The surface that this binder covered on the terminase small subunit was mostly helical, with small nonpolar side chains and a tyrosine lying among acidic and other polar residues. The binder was a 63-residue minibinder that laid its second and third helices across this patch. All structures here were modeled, so every effect on binding is a prediction rather than a measurement.

Target sequence: MAAKSKRKRRPAIHVEAPTDEQLGRSEFRRANHGHYRKIPVIDTMLARDQITPQEHALLGYYRDMASLADKSPLKSCIDFSVKGGDIGPSAAITSAILETARIERDLGSLRELARAVAVDDKSIDEWCIAKYGGRERYNGRGEFIAIVPNNEDHVTSMALMEIKMAARRIVR

Starting binder sequence: SRERIRRYKREVEETARSNGSDSYETAFAWFRYARVLLIAGDPRIVPAYRRAARILRRVDESQ

Computed backbone of the complex, before any changes:
């Protein structure tokens, strides 16, 4: 229950991030609260115990396959691993394209969520705002806090359950 | 590079002997090996990841 402790230190204004209103837009939430970060969303979810290490590993596998299949050099038909003059896509890239397609077929209706979270690094809140809309949230003193998803507790709990189900579908 | 790939594959083999071929430890050893292959661009990336994921599924389902 250290819930409060973390918040007490963040005098909203002091975080030099642009906390003004500019941000009250719907696509926004602090997964990047702090900051600049390159930490993948699923790593943050693991650190917060929202997913198990096994779920994290499976989502990471999907991310790695999809990212290898989708890299921009790949879209321009290139190959980044071999030598030889006349080269097509490498065997690793070709396998990743096929495996991504197989995984996405098995994900079925969960594919968009799994890609948004594991590959495109959208947080659960960002996904839910994009899917269900958002609203402004204010504290008891009338001060704006953030944009949150409509029906926040329900839809974020549902999305978390869905991402954990997606992890189970990644392997067959 | 190649030396690192061989070292991680050896870790998979040793883990499988000591913890069992169907164990969480062996699955995670395969994931680590797959990531080394990924960094190297080795064509064995996907088979290694699939082996890791299938081991995890079997272990989870047997519980």
């Amino acid at each position: 229950m250290a819930a409060k402790s973390k918040r007490k230190r963040r005098p909203a204004i002091h975080v030099e991030a642009p906390t003004d209103e500019q941000l009250g837009r719907s696509e926004f939430r602090r997964a990047n609260h702090g900051h600049y970060r390159k930490i993948p969303v699923i790593d943050t979810m693991l650190a917060r115990d929202q997913i198990t290490p096994q779920e994290h590993a499976l989502l990471g596998y999907y991310r790695d396959m999809a990212s290898l299949a989708d890299k921009s050099p790949l879209k321009s038909c290139i190959d980044f691993s071999v030598k030889g003059g006349d080269i097509g896509p490498s065997a690793a890239i070709t396998s990743a394209i096929l495996e991504t397609a197989r995984i996405e077929r098995d994900l079925g209706s969960l594919r968009e969520l799994a890609r948004a979270v594991a590959v495109d690094d959208k947080s659960i809140d960002e996904w839910c705002i994009a899917k269900y809309g958002g609203r402004e949230r204010y504290n008891g003193r009338g001060e704006f806090i953030a944009i949150v998803p409509n029906n926040e507790d329900h839809v974020t709990s549902m999305a978390l359950m869905e991402i954990k189900m997606a992890a189970r579908r990644i392997v067959r | 590079s190649r030396e690192r790939i061989r070292r991680y594959k050896r870790e998979v083999e040793e883990t499988a002997r000591s913890n069992g071929s169907d164990s969480y430890e062996t699955a995670f050893a395969w994931f680590r090996y797959a990531r080394v292959l990924l960094i190297a661009g080795d064509p064995r990336i996907v088979p290694a990841y699939r082996r890791a994921a299938r081991i995890l599924r079997r272990v989870d389902e047997s519980q």

At the start, binder helix 2 set Y24, F28, F31 and L38 along the target from P53 to D64. Helix 3 supplied V46, Y49, R50, A53, L56 and R57, with Y49 hydrogen-bonded to target D64 and R50 in a salt bridge with target E99. Each new design was made by editing the best design so far and was compared with it.

The first design changed F to L at position 28, in helix 2, and was predicted to diminish binding. The phenylalanine had rested against target P53, Q54 and A57, whereas leucine only grazed P53 and A57. The binder shifted, and its F31 gained a contact with target Y61. Leucine was probably too small to cover the patch under the ring, and F28 stayed.

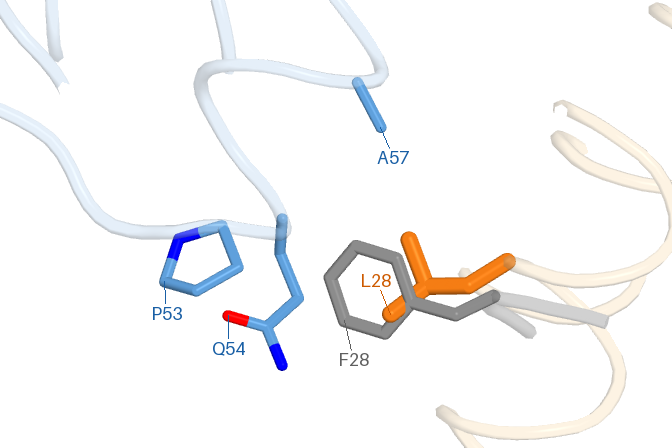
F to L at position 28, with the old side chain in gray, the new one in orange, and target P53, Q54 and A57 in blue. Only one of the repeated predictions is pictured each time, with dashes for its possible hydrogen bonds; the discussion ignores those that don't recur across predictions.

Changing I to V at position 45, in helix 3, had a large positive predicted effect. Valine is a beta-branched hydrophobic residue like isoleucine, but one carbon smaller. Both made only glancing contact with target M65, L68 and A92, so the contacts did not explain the gain. This became the best design so far.

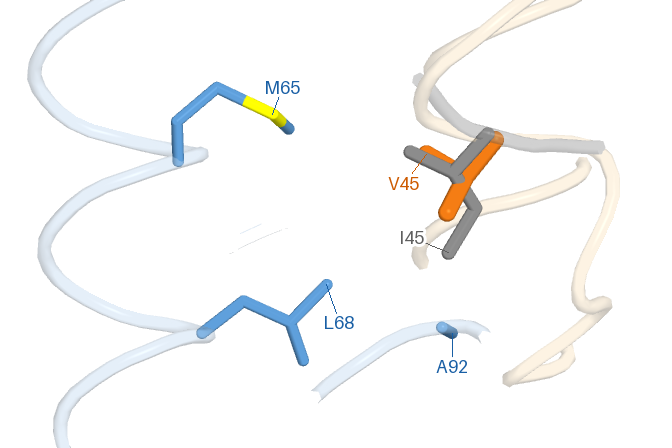
I to V at position 45, with target M65, L68 and A92.

With V45 carried forward, L to I at position 38 was predicted to diminish binding sharply. Leucine, in helix 2, had lain against target D64, but with isoleucine the binder could not be placed reliably on the target. The two residues are the same size, which suggests a problem of shape: isoleucine branches closer to the backbone and suits a helix less well. The edit was dropped.

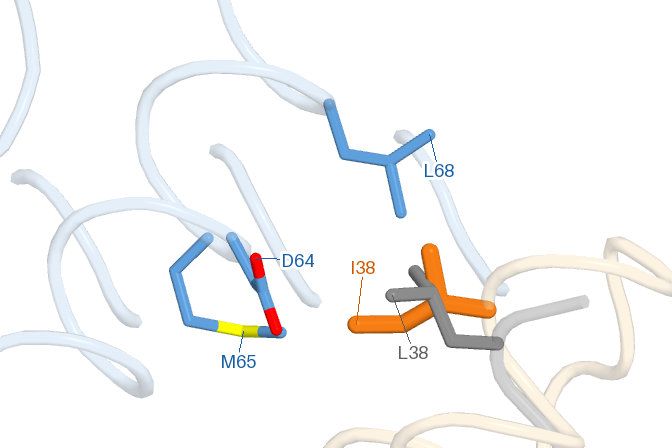
L to I at position 38, with target D64, M65 and L68.

For R to V at position 57, in helix 3, the predicted effect was negative. Valine touched target V171 as arginine had, and binder A53 gained a contact with V171 too. Lost packing therefore did not account for the result, although arginine's length, charge or greater preference for helices may have mattered. R57 was kept.

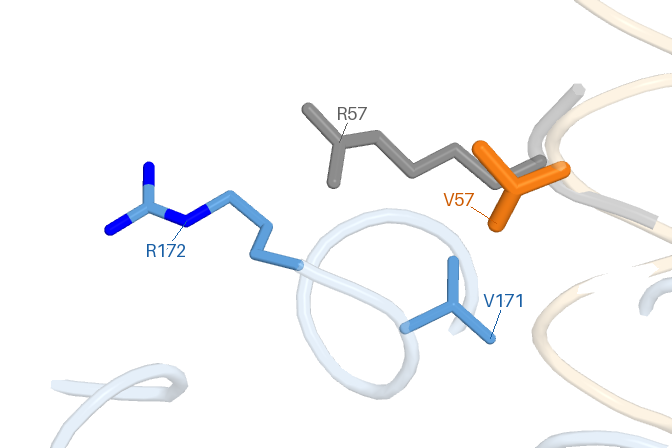
R to V at position 57, with target V171 and R172.

A design combining F to L at position 28 with A to G at position 53 was predicted to diminish binding greatly. Binder F28 had covered target P53, Q54 and A57, and binder A53 had met target Y61. With both trimmed, no dependable binding mode emerged, and neither edit was retained. Leucine had already been unfavorable alone, and glycine may have added to the cost by loosening helix 3.

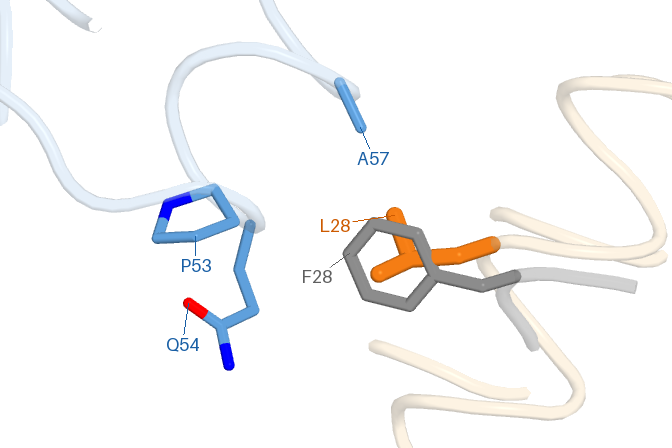
F to L at position 28, with target P53, Q54 and A57.

The edit L to Q at position 38 had a strongly negative predicted effect and was set aside. Where leucine had packed against target D64, glutamine left the binder's placement uncertain. An amide can hydrogen-bond to aspartate in principle, but this position appeared to need a nonpolar side chain despite its acidic neighbor.

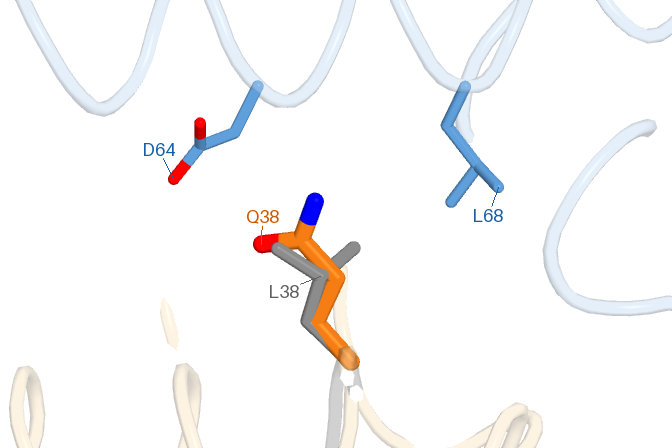
L to Q at position 38, laid onto the earlier design's pose, with target D64 and L68.

Together, Y to H at position 49 and R to M at position 50 were predicted to diminish binding severely. Binder Y49 had nestled against target Y61, D64 and M65 and hydrogen-bonded to D64, while R50 had paired with target E99. The edited binder had no well-defined position on the target. Histidine's shorter reach and methionine's lack of charge were both plausible causes, but this design could not separate them, and both edits were discarded.

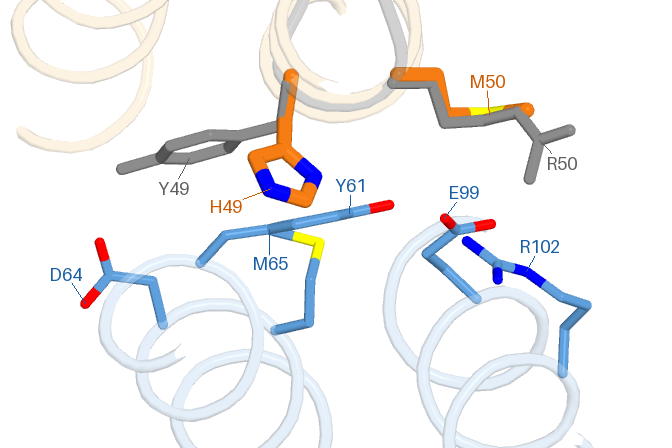
Y to H at position 49 and R to M at position 50, laid onto the earlier design's pose, with target Y61, D64, M65, E99 and R102.

A large negative predicted effect followed from Y to R at position 49. Arginine might have paired with target D64, the tyrosine's hydrogen-bond partner, yet no convincing complex resulted. The site probably depended on an aromatic ring against target Y61 and M65, with a hydroxyl held toward D64. Y49 remained.

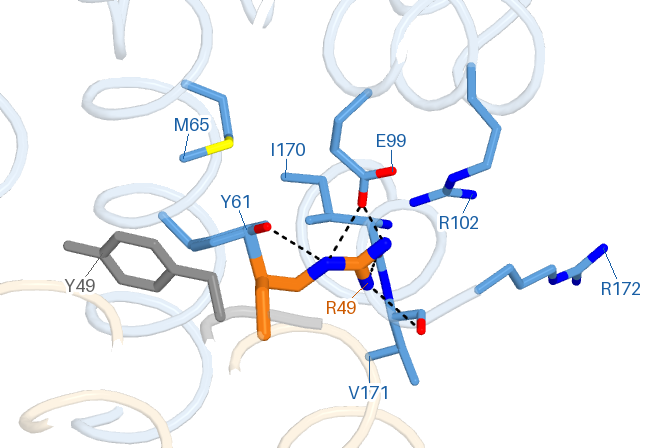
Y to R at position 49, with target Y61, M65, E99, R102, I170, V171 and R172.

Pairing Y to Q at position 24 with V to Q at position 46 was predicted to diminish binding steeply. In helix 2, Q24 kept the tyrosine's contact with target Q54 and added a hydrogen bond to it. In helix 3, Q46 hydrogen-bonded to target S95 and E99 but lost the valine's contacts with target M65 and A96. Polar groups must shed water to meet, so the new bonds may not have repaid the loss of nonpolar surface. Neither edit could be blamed alone, and neither was kept.

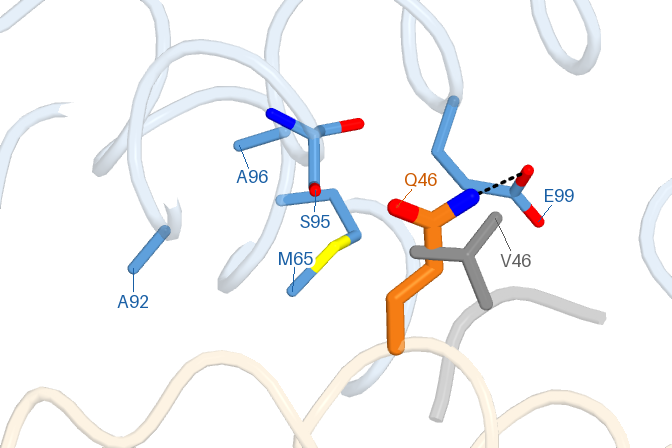
V to Q at position 46, with target M65, A92, S95, A96 and E99.

With R to A at position 50, the predicted effect was strongly negative. Alanine could not supply the arginine's packing and salt bridge with target E99, and the model no longer settled on a bound arrangement. The charge pair seemed to be an anchor for helix 3, and R50 stayed.

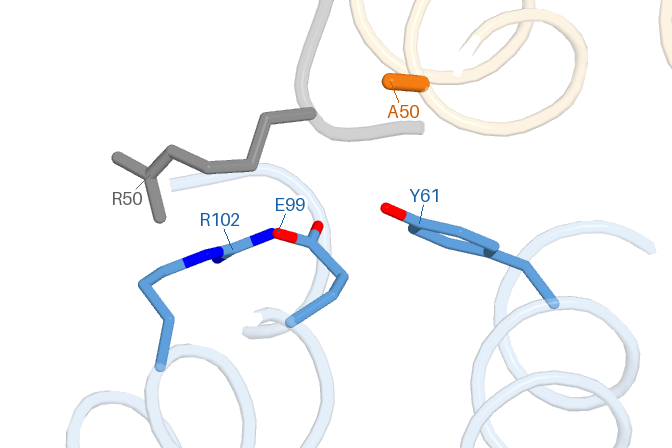
R to A at position 50, with target Y61, E99 and R102.

Changing R to N at position 57 was predicted to diminish binding, so it was not adopted. Asparagine still touched target V171, and again the contacts offered no explanation. With both a polar and a nonpolar replacement falling short, this position may have preferred a long, charged, helix-favoring residue.

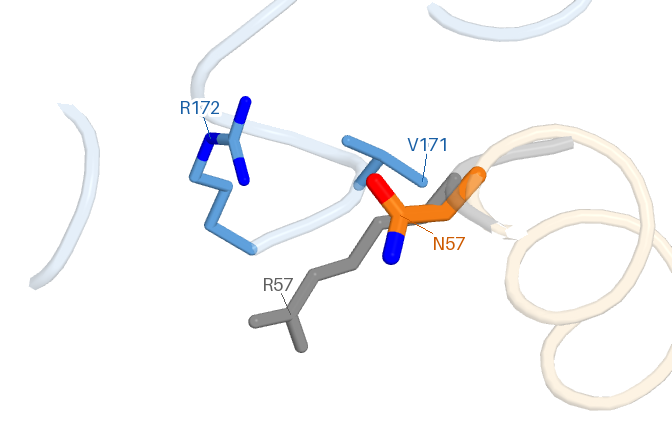
R to N at position 57, with target V171 and R172.

The next design joined A to M at position 52 with R to Q at position 54, both in helix 3, and was predicted to boost binding. Alanine had made no lasting contact, whereas methionine reached target A57, L58 and Y61. Binder position 54 had no stable contact before or after. Elsewhere, binder P43 met target A91, and binder V46 lost target A96. A flexible hydrophobic chain filling unused space was an appealing explanation, though neither edit was tested alone. Both were carried into the new best design so far.

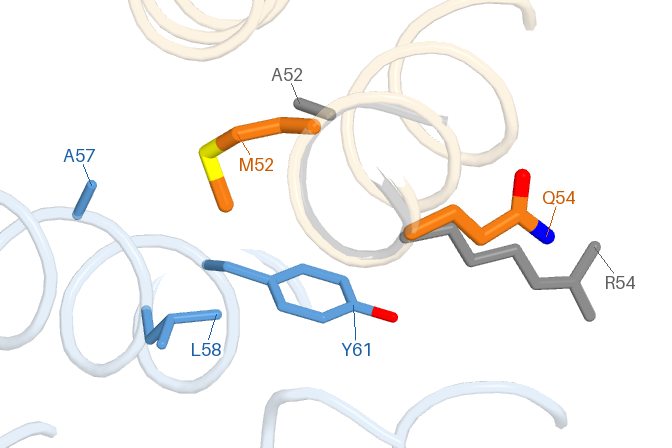
A to M at position 52 and R to Q at position 54, with target A57, L58 and Y61.

For F to Q at position 28 together with A to E at position 53, the predicted effect was large and negative. Binder F28 had lain over target P53, Q54 and A57, and binder A53 against target Y61, but the new design gave no trustworthy complex. Losing the ring, pressing a charge against the target's tyrosine, or both could have been responsible. The pair was rejected.

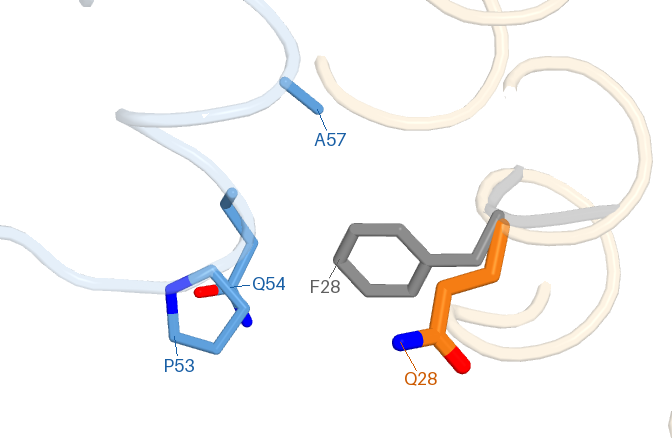
F to Q at position 28, laid onto the earlier design's pose, with target P53, Q54 and A57.

The edit L to F at position 38 was predicted to boost binding. Leucine by then touched target D64 and L68, and phenylalanine kept both while adding S67. The binder shifted, bringing its F31 to target H56 and its Y49 to target G60, while its P43 left target A91 and its V46 left target E99. Taken with isoleucine and glutamine, this suggested a preference for a broad hydrophobic side chain without beta branching. The design became the best so far.

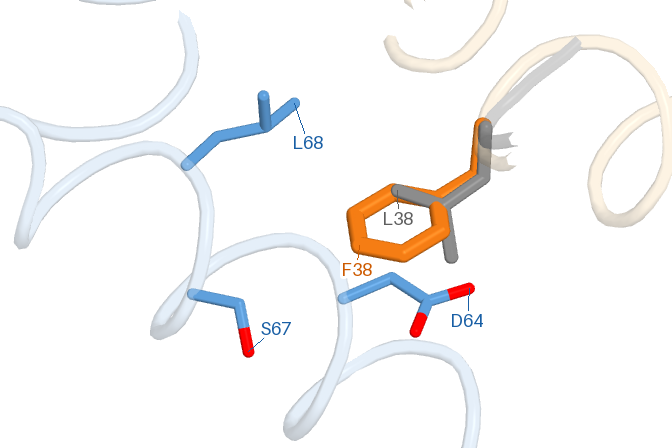
L to F at position 38, with the old binder laid onto the new pose, beside target D64, S67 and L68.

On that background, V to G at position 46 left predicted binding about the same. Valine had packed against target M65 and S95, which glycine merely brushed. The binder moved, and its R57 lost contact with target R172. The valine's packing was apparently dispensable here, but without a gain the edit was not kept.

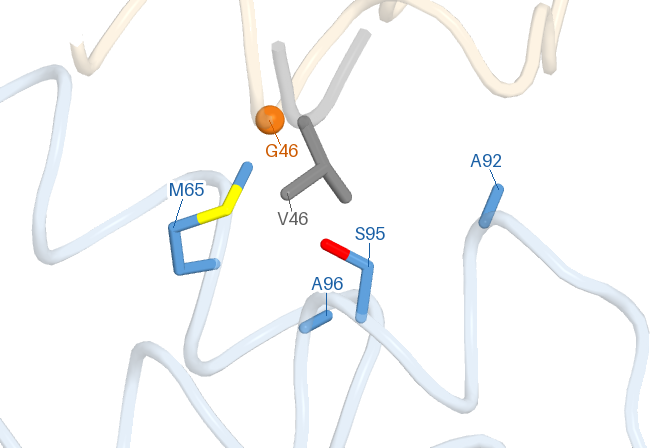
V to G at position 46, with target M65, A92, S95 and A96.

Changing M to W at position 52 was predicted to diminish binding drastically. Methionine had fitted against target A57, L58 and Y61, while tryptophan yielded no reliable fit for the binder. Its rigid double ring was probably too bulky for a space that a flexible chain could follow. M52 was retained.

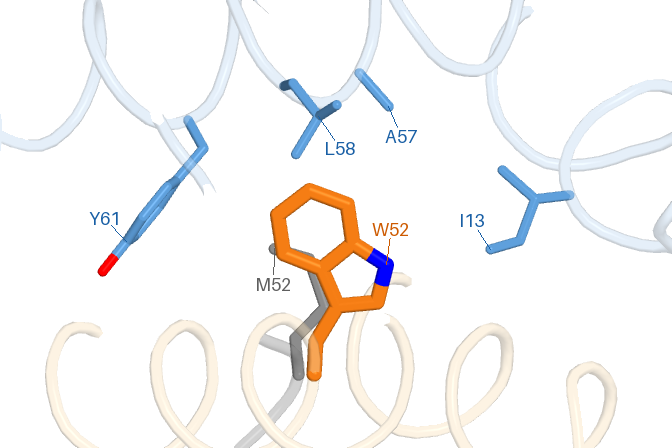
M to W at position 52, with target I13, A57, L58 and Y61.

The predicted effect of R to K at position 50 was roughly neutral. Lysine preserved both the packing and the salt bridge with target E99. Binder F28 gained contact with target A57, and binder R57 traded its contact with target R172 for a hydrogen bond to the backbone of target V171. Set beside the alanine result, this implied that either long, positive side chain could serve. The best design so far kept R50.

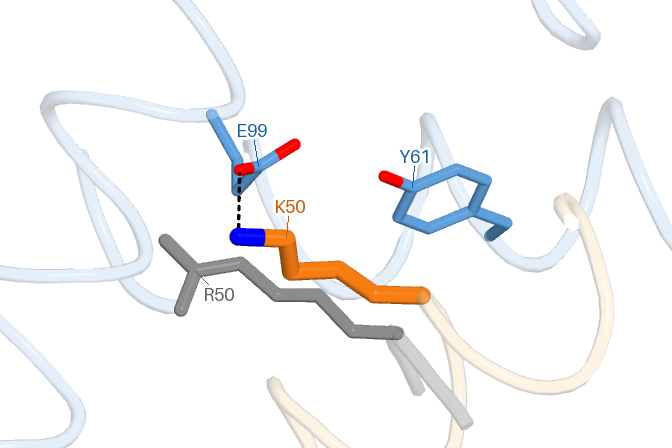
R to K at position 50, with target Y61 and E99.

With A to P at position 53, predicted binding was essentially unchanged. Proline kept the alanine's contact with target Y61 and added V171. As the binder shifted, its V46 gained target A96, while its F31, P43 and Y49 lost target H56, A92 and G60, respectively. Proline usually strains a helix, but gains and losses may have balanced here. A53 stayed.

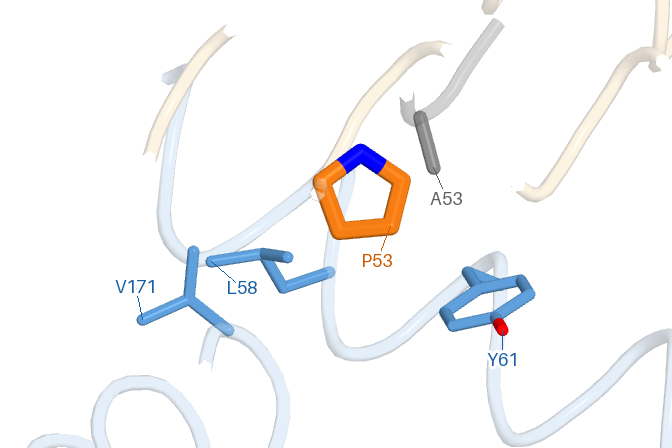
A to P at position 53, with target L58, Y61 and V171.

The best design overall carried I to V at position 45, A to M at position 52, R to Q at position 54 and L to F at position 38. Its interface was modeled with confidence, and together the edits were predicted to boost binding greatly over the start.

Final binder sequence: SRERIRRYKREVEETARSNGSDSYETAFAWFRYARVLFIAGDPRVVPAYRRMAQILRRVDESQ

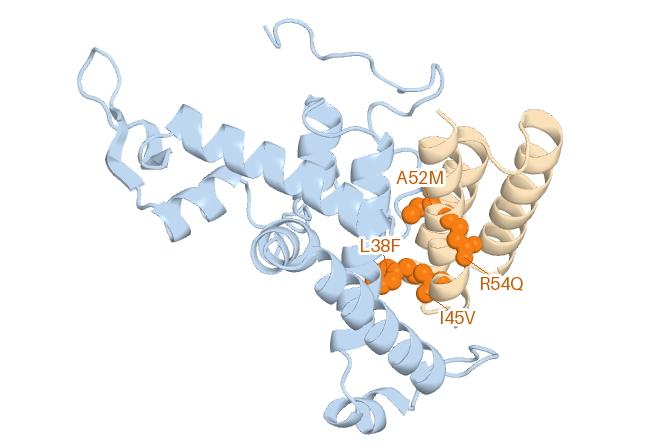
The whole final complex, with the target in pale blue, the binder in pale orange, and the side chains that differ from the start as orange spheres.

Against this target, the predictions favored a largely hydrophobic binder face with a few well-placed polar partners. On helix 2, they favored phenylalanine at position 28, over target I13, P53 and Q54, and at position 38, over target D64, S67 and L68. On helix 3, they favored tyrosine at position 49 to pack against target Y61 and hydrogen-bond to D64, and arginine or lysine at position 50 to pair with target E99. Flexible methionine at position 52 suited target A57, L58 and Y61, although its gain was seen only alongside glutamine at binder position 54. Valine at position 45 and arginine at position 57 were preferred for reasons the contacts did not reveal, while position 46 tolerated glycine and position 53 tolerated proline.

The predictions disfavored leucine at binder position 28, a beta-branched or polar residue at 38, arginine at 49, a short uncharged residue at 50, a bulky ring at 52, and valine or asparagine at 57. They also went against the paired edits that made the contact face more polar, even when new hydrogen bonds formed.